Biochemist: What are the target and the starting design?

The target, a bacterial DUF1854 domain-containing protein: MSFHLERDNFGRLVLIDAAGVRHVDVSPVQAFPLSEPGRHISILDAGGRELVSLDSLAGLDPRVRATLEAELAERMFVPEIVKIVNTPSEMEPSTWTVETDRGVVTFTVEGEDSIHLRDRGRVSIVDSHGIRYEIRDARKLDAHSRRVLEPYL

The starting minibinder, 64 residues long: PTRETLQRLIRDHGLEQTGVILRVLARKTPEDQLPARVRRLLPGYSDEEVVAIVALAREARRRQ

Structural biologist: The binder lays its second helix across a patch of target strands and loops. Binder I21, V24, L25, L41 and L42 gather around target F32, while binder R23, R27 and K28 form salt bridges with target E50 and D55. All structures and effects here are computed, not measured. Each variant is compared with the template, meaning the best design so far.

Biochemist: What does Q17→N/L25→D/L42→V do?

Structural biologist: It is expected to reduce affinity greatly, and no reliable complex emerges. Binder Q17 normally hydrogen-bonds to the backbone of target A31, which the shorter asparagine may not reach. The other mutations put a charge and a smaller side chain beside target F32, so any of them could be responsible.

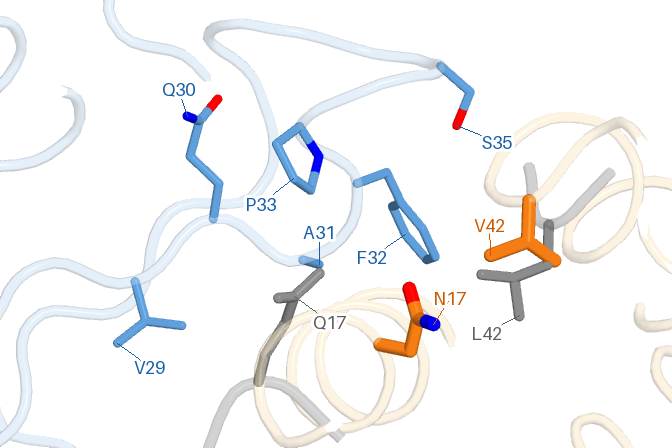
Q17→N and L42→V overlaid on the template's pose near target A31 and F32, with old side chains gray, new ones orange and target residues blue. In every panel, a dashed line is a polar contact in that particular model; the text goes by what most predictions agree on, which may be fewer bonds.

Biochemist: And Q17→E/L41→M?

Structural biologist: Predicted affinity decreases sharply, leaving the placement uncertain. Glutamate has glutamine's shape but cannot donate a hydrogen bond to the backbone of target A31. Methionine also changes a side chain resting on target F32 and E36, and the effects cannot be separated.

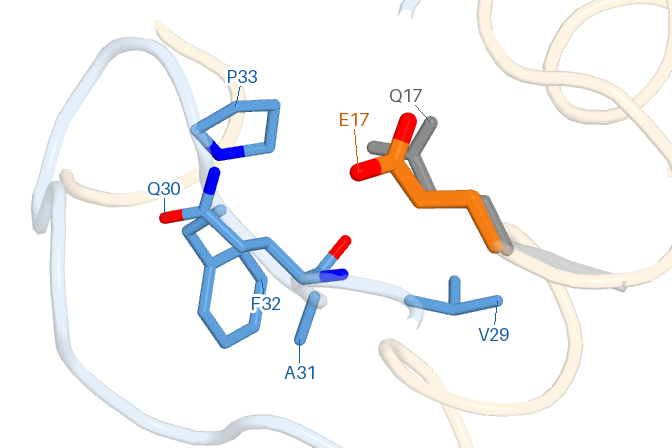
Q17→E overlaid on the template's pose near target V29 and A31.

Biochemist: What about R27→V/R37→N?

Structural biologist: By the model, this variant is far less likely to bind and has no dependable pose. Binder R27 pairs with target E50 and hydrogen-bonds to S53, while binder R37 hydrogen-bonds to target H40. The short, neutral replacements probably cannot span those distances.

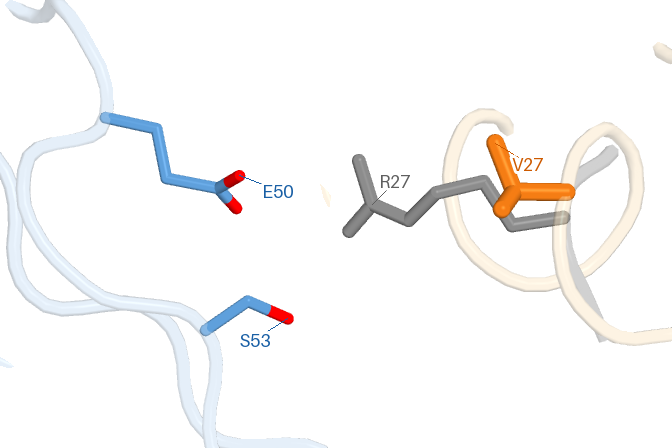
R27→V overlaid on the template's pose near target E50 and S53.

Biochemist: How does R23→Y/R40→K fare?

Structural biologist: Predicted affinity falls steeply, with no convincing docking. Tyrosine cannot replace the salt bridge from binder R23 to target E50. That seems the likelier cause, since binder R40 only grazes target S35 and lysine keeps its charge.

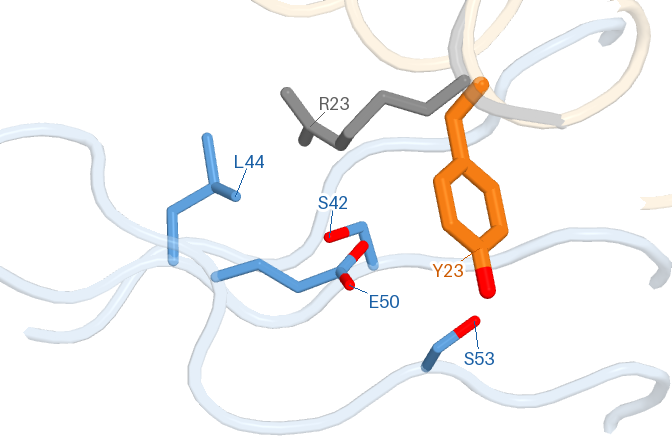
R23→Y overlaid on the template's pose near target S42 and E50.

Biochemist: Suppose we take V20→A/L41→A.

Structural biologist: That is expected to reduce affinity. Binder V20 covers target V29, A31 and S42, but alanine reaches only A31. Binder A41 still touches target F32 but lets go of E36. New polar contacts from binder R23 and R37 apparently do not repay the thinner packing.

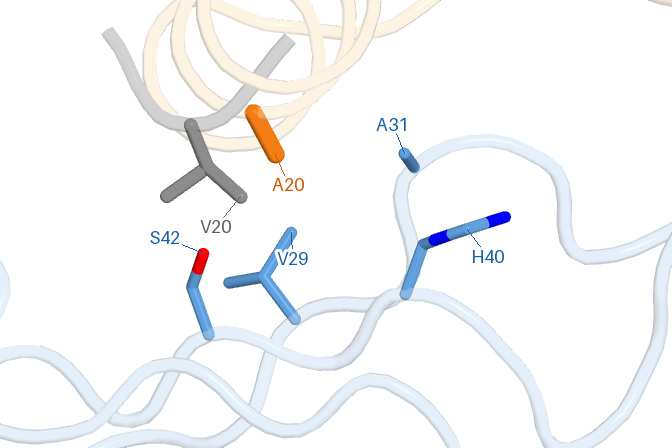
V20→A beside target V29, A31 and S42.

Biochemist: What happens with E16→D/K28→Y?

Structural biologist: The variant is less likely to bind, by the model. Binder D16 still lies against target L44. Binder Y28 gains packing on target H40 and a hydrogen bond to S53, but gives up the salt bridge to D55, which may be worth more.

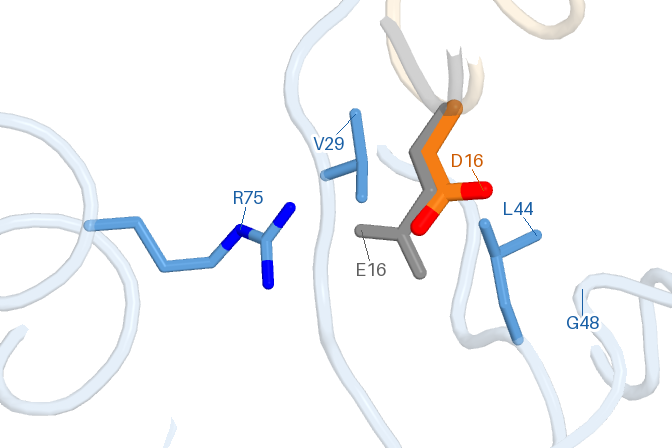
E16→D near target V29 and L44.

Biochemist: And E16→R/R23→L/L42→F?

Structural biologist: Predicted affinity decreases. Binder R16 hydrogen-bonds to target S27 but sits near the like charge of target R75. Binder L23 loses the salt bridge to target E50, and binder F42, despite its size, hardly meets target F32. Hydrogen bonds to target H40 and S35 also vanish, so the cost may be shared.

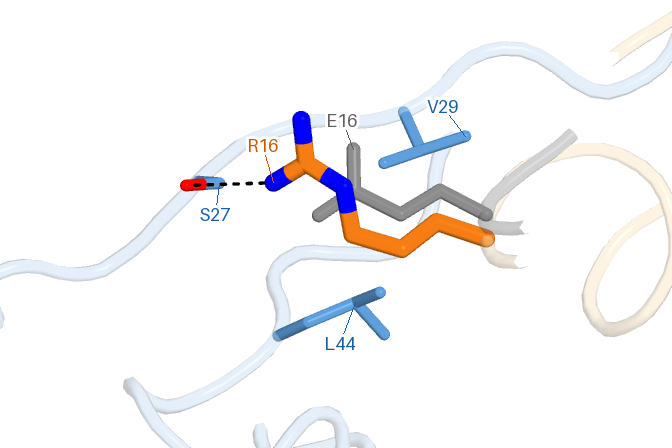
E16→R near target S27 and L44.

Biochemist: What comes of V24→E/R40→D?

Structural biologist: A large drop in predicted affinity, and no trustworthy pose. Binder V24 nestles against target F32 and H40, where a carboxylate would probably be costly to bury. Both mutations also make the binder more negative opposite an acidic surface.

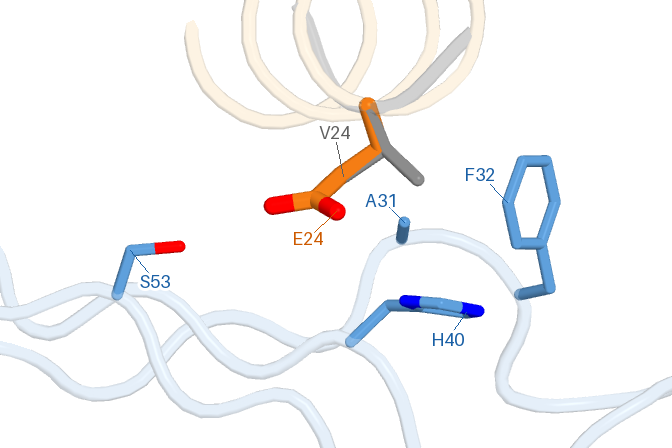
V24→E overlaid on the template's pose near target F32 and H40.

Biochemist: And L25→V/L41→V?

Structural biologist: This pair is expected to reduce affinity greatly, and the binder finds no clear seat. Both leucines touch target F32. Valine is hydrophobic too, but it is shorter and less suited to helices, so it may disturb the fit around that ring.

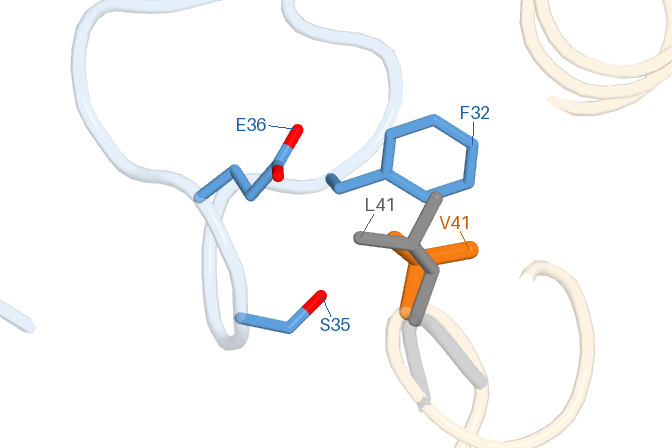
L41→V overlaid on the template's pose near target F32, S35 and E36.

Biochemist: What does R3→E/L41→N do?

Structural biologist: Predicted affinity increases, and this becomes the template. Binder N41 keeps the packing on target F32 and hydrogen-bonds to both S35 and E36, so an amide seems to suit this half-polar spot. Binder R37 gains a salt bridge to target E36, and binder V24 now touches target A31. Binder position 3 has no lasting contact either way, though an indirect contribution remains possible.

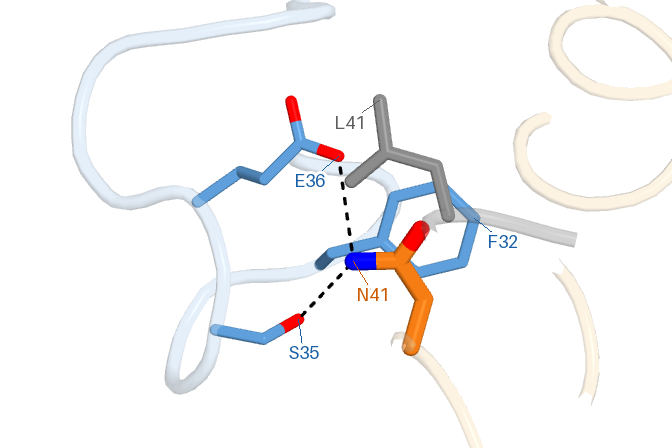
L41→N beside target F32, S35 and E36.

Biochemist: From there, D12→Q/L25→F?

Structural biologist: By the model, it is less likely to bind. Binder position 12 loses a backbone hydrogen bond to target R132. Binder F25 still meets target F32, but the pose shifts and binder L42 comes off that ring, suggesting that phenylalanine crowds the cluster.

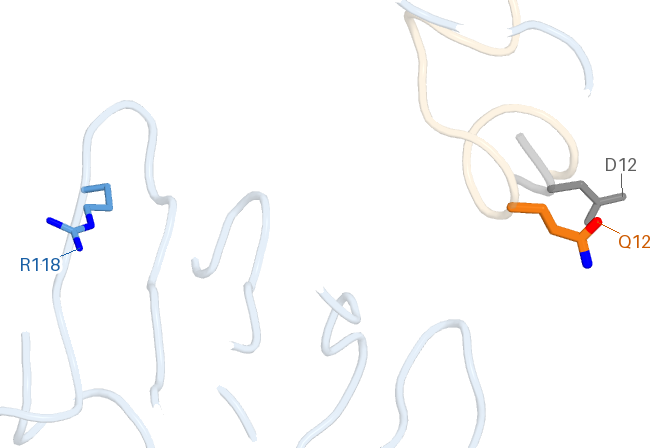
D12→Q with target R118.

Biochemist: What about R11→Y/Q17→F?

Structural biologist: Predicted affinity drops a long way, and the arrangement is unresolved. In the template, binder R11 leans on target H116. Tyrosine might manage that, but phenylalanine cannot reproduce the side-chain hydrogen bond from binder Q17 to target A31.

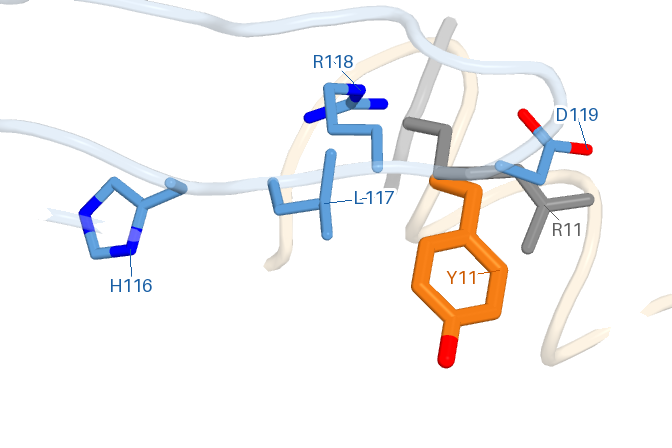
R11→Y near target H116 and R118.

Biochemist: And Q17→R/Q33→D/N41→D?

Structural biologist: These are expected to reduce affinity substantially. Binder R17 actually adds contacts, touching target P33 and bonding to the backbones of both Q30 and A31. Binder position 33 stays clear of the target. Binder D41, however, loses the hydrogen bond to target E36 and sets a negative charge beside it, so repulsion is a plausible cause.

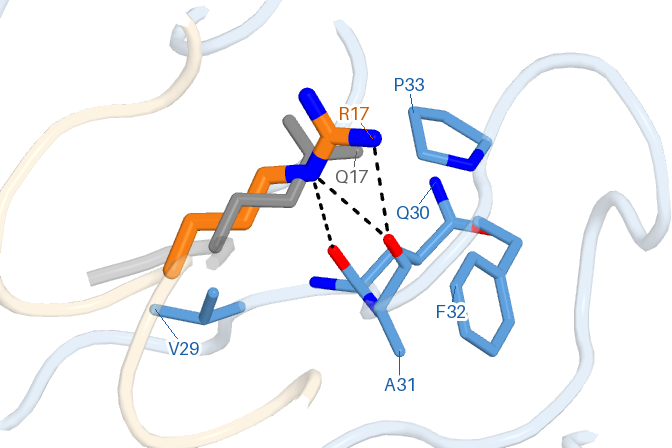
Q17→R beside target Q30, A31 and P33.

Biochemist: How about R11→M/D12→N/E16→R?

Structural biologist: Predicted affinity is essentially unchanged, and the template stays. Binder position 11 leaves target H116 and takes over the backbone hydrogen bond to R132 from position 12. Binder R16 keeps touching target L44 and bonds to S27 and the A46 backbone. These peripheral contacts look interchangeable.

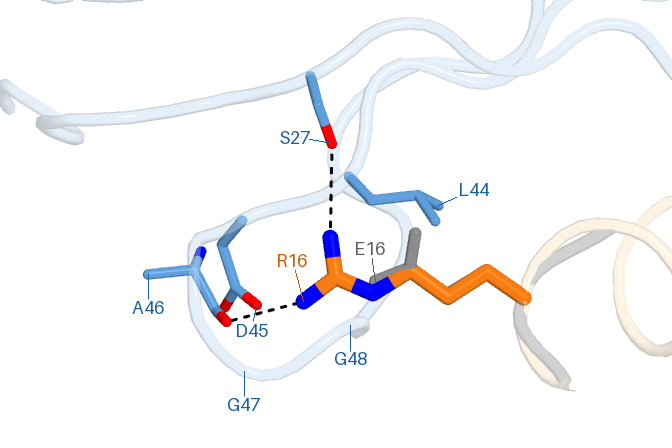
E16→R near target S27, L44 and A46.

Biochemist: And D12→Q/E16→A?

Structural biologist: It is about as likely to bind as the template, by the model. Binder Q12 drops the bond to target R132, and binder A16 only brushes target V29 and L44. Tolerance of D12→Q here points to L25→F as the trouble in their earlier pairing.

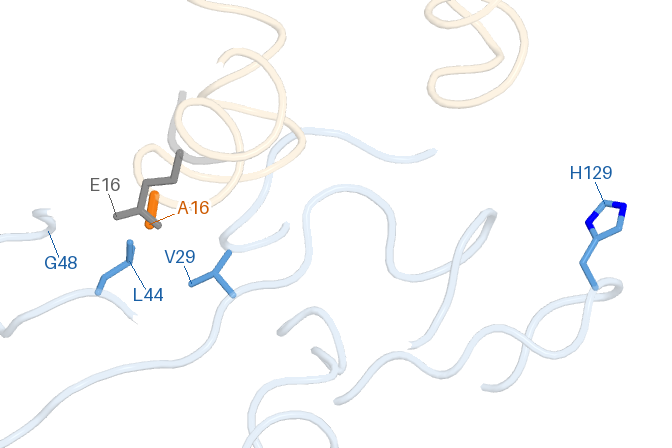
E16→A near target V29 and L44.

Biochemist: What follows from R11→K/K28→N?

Structural biologist: A large decrease in predicted affinity. Binder K11 leaves target H116, but methionine does so too without evident cost. Binder N28 is neutral and scarcely reaches target D55, so the missing salt bridge is the stronger suspect, as with tyrosine at that position.

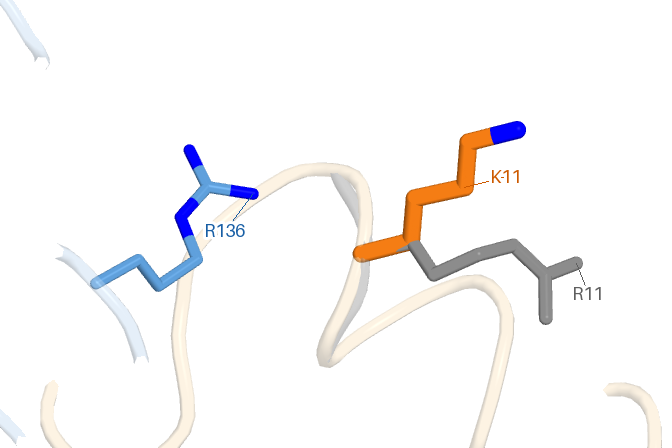
R11→K with target R136.

Biochemist: What about L15→P/E16→D/A60→E?

Structural biologist: This is expected to enhance affinity, and it becomes the template. The contacts do not explain why: binder D16 rests on target L44 as glutamate does, and binder positions 15 and 60 make no steady contact. Proline may help start the second helix, but that is conjecture.

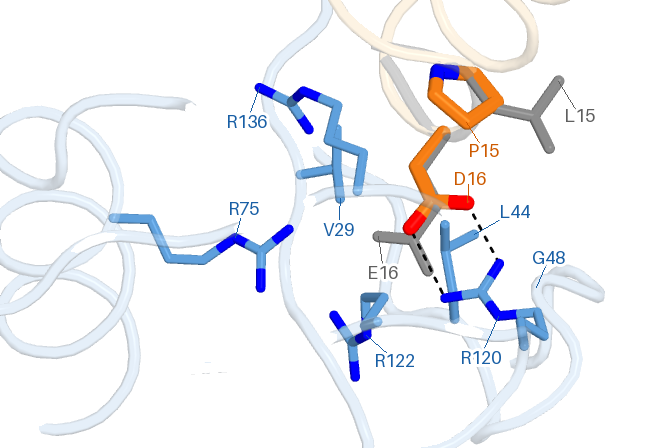
E16→D and L15→P with target V29, L44 and R75.

Biochemist: And Q17→R/R23→K/R27→F?

Structural biologist: The model makes this much less likely to bind and cannot place it reliably. Binder R23 and R27 both pair with target E50. Phenylalanine removes one charge, and lysine offers less reach and fewer hydrogen bonds. Binder Q17, at the target backbone, is replaced too, so the blame is unsettled.

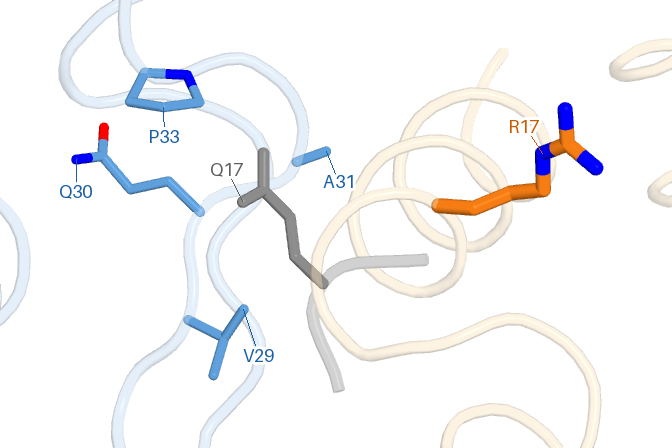
Q17→R overlaid on the template's pose near target V29 and A31.

Biochemist: What does G14→S/R37→L/L42→Y do?

Structural biologist: Predicted affinity decreases greatly, and the binder sits differently. Binder L37 loses arginine's salt bridge to target E36 and hydrogen bond to H40. Binder Y42 trades packing on target F32 for a bond to the A31 backbone. Binder S14 makes no steady contact, though replacing a loop glycine could strain the turn.

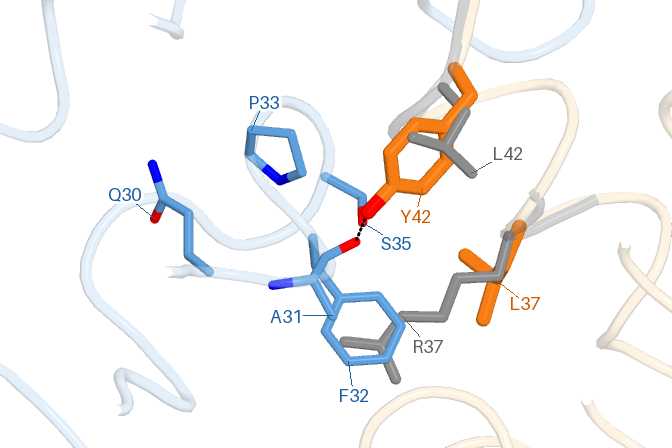
R37→L and L42→Y near target A31, F32 and S35.

Biochemist: Which design comes out best overall?

Structural biologist: The one carrying R3→E/L15→P/E16→D/L41→N/A60→E. Its interface is confidently modelled, and it is predicted to be far more likely to bind than the starting design.

Its sequence: PTEETLQRLIRDHGPDQTGVILRVLARKTPEDQLPARVRRNLPGYSDEEVVAIVALAREERRRQ

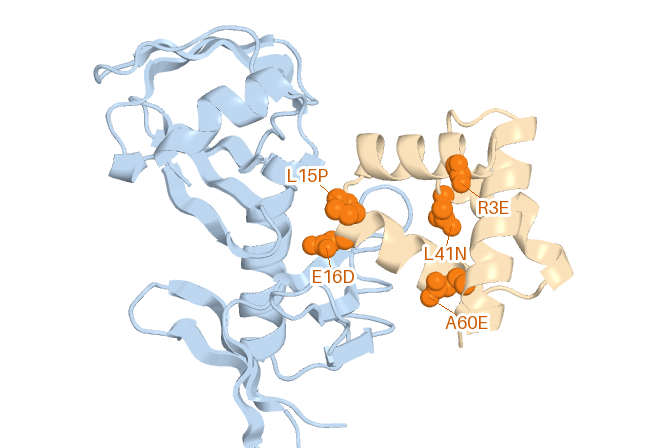
The final complex, with the target pale blue, the binder pale orange and side chains that differ from the start as orange spheres.

Biochemist: So what does this target want from a binder?

Structural biologist: The mutations come in groups, so each position's role is inferred. The predictions favor a snug aliphatic core: binder I21, L25 and L42 around target F32, with binder V20 and V24 over target A31 and its neighbors. Shrinking these, charging them or swapping in aromatics accompanies lower predicted affinity.

Around that core, they favor neutral amides: binder Q17 for the backbone of target A31, and binder N41 for target S35 and E36. They also favor long, positive side chains facing the target's acids: binder R23 and R27 for E50, K28 for D55, and R37 for E36. Binder positions 11, 12 and 16 appear more forgiving. Avoid giving up those salt bridges or putting a negative charge beside target E36.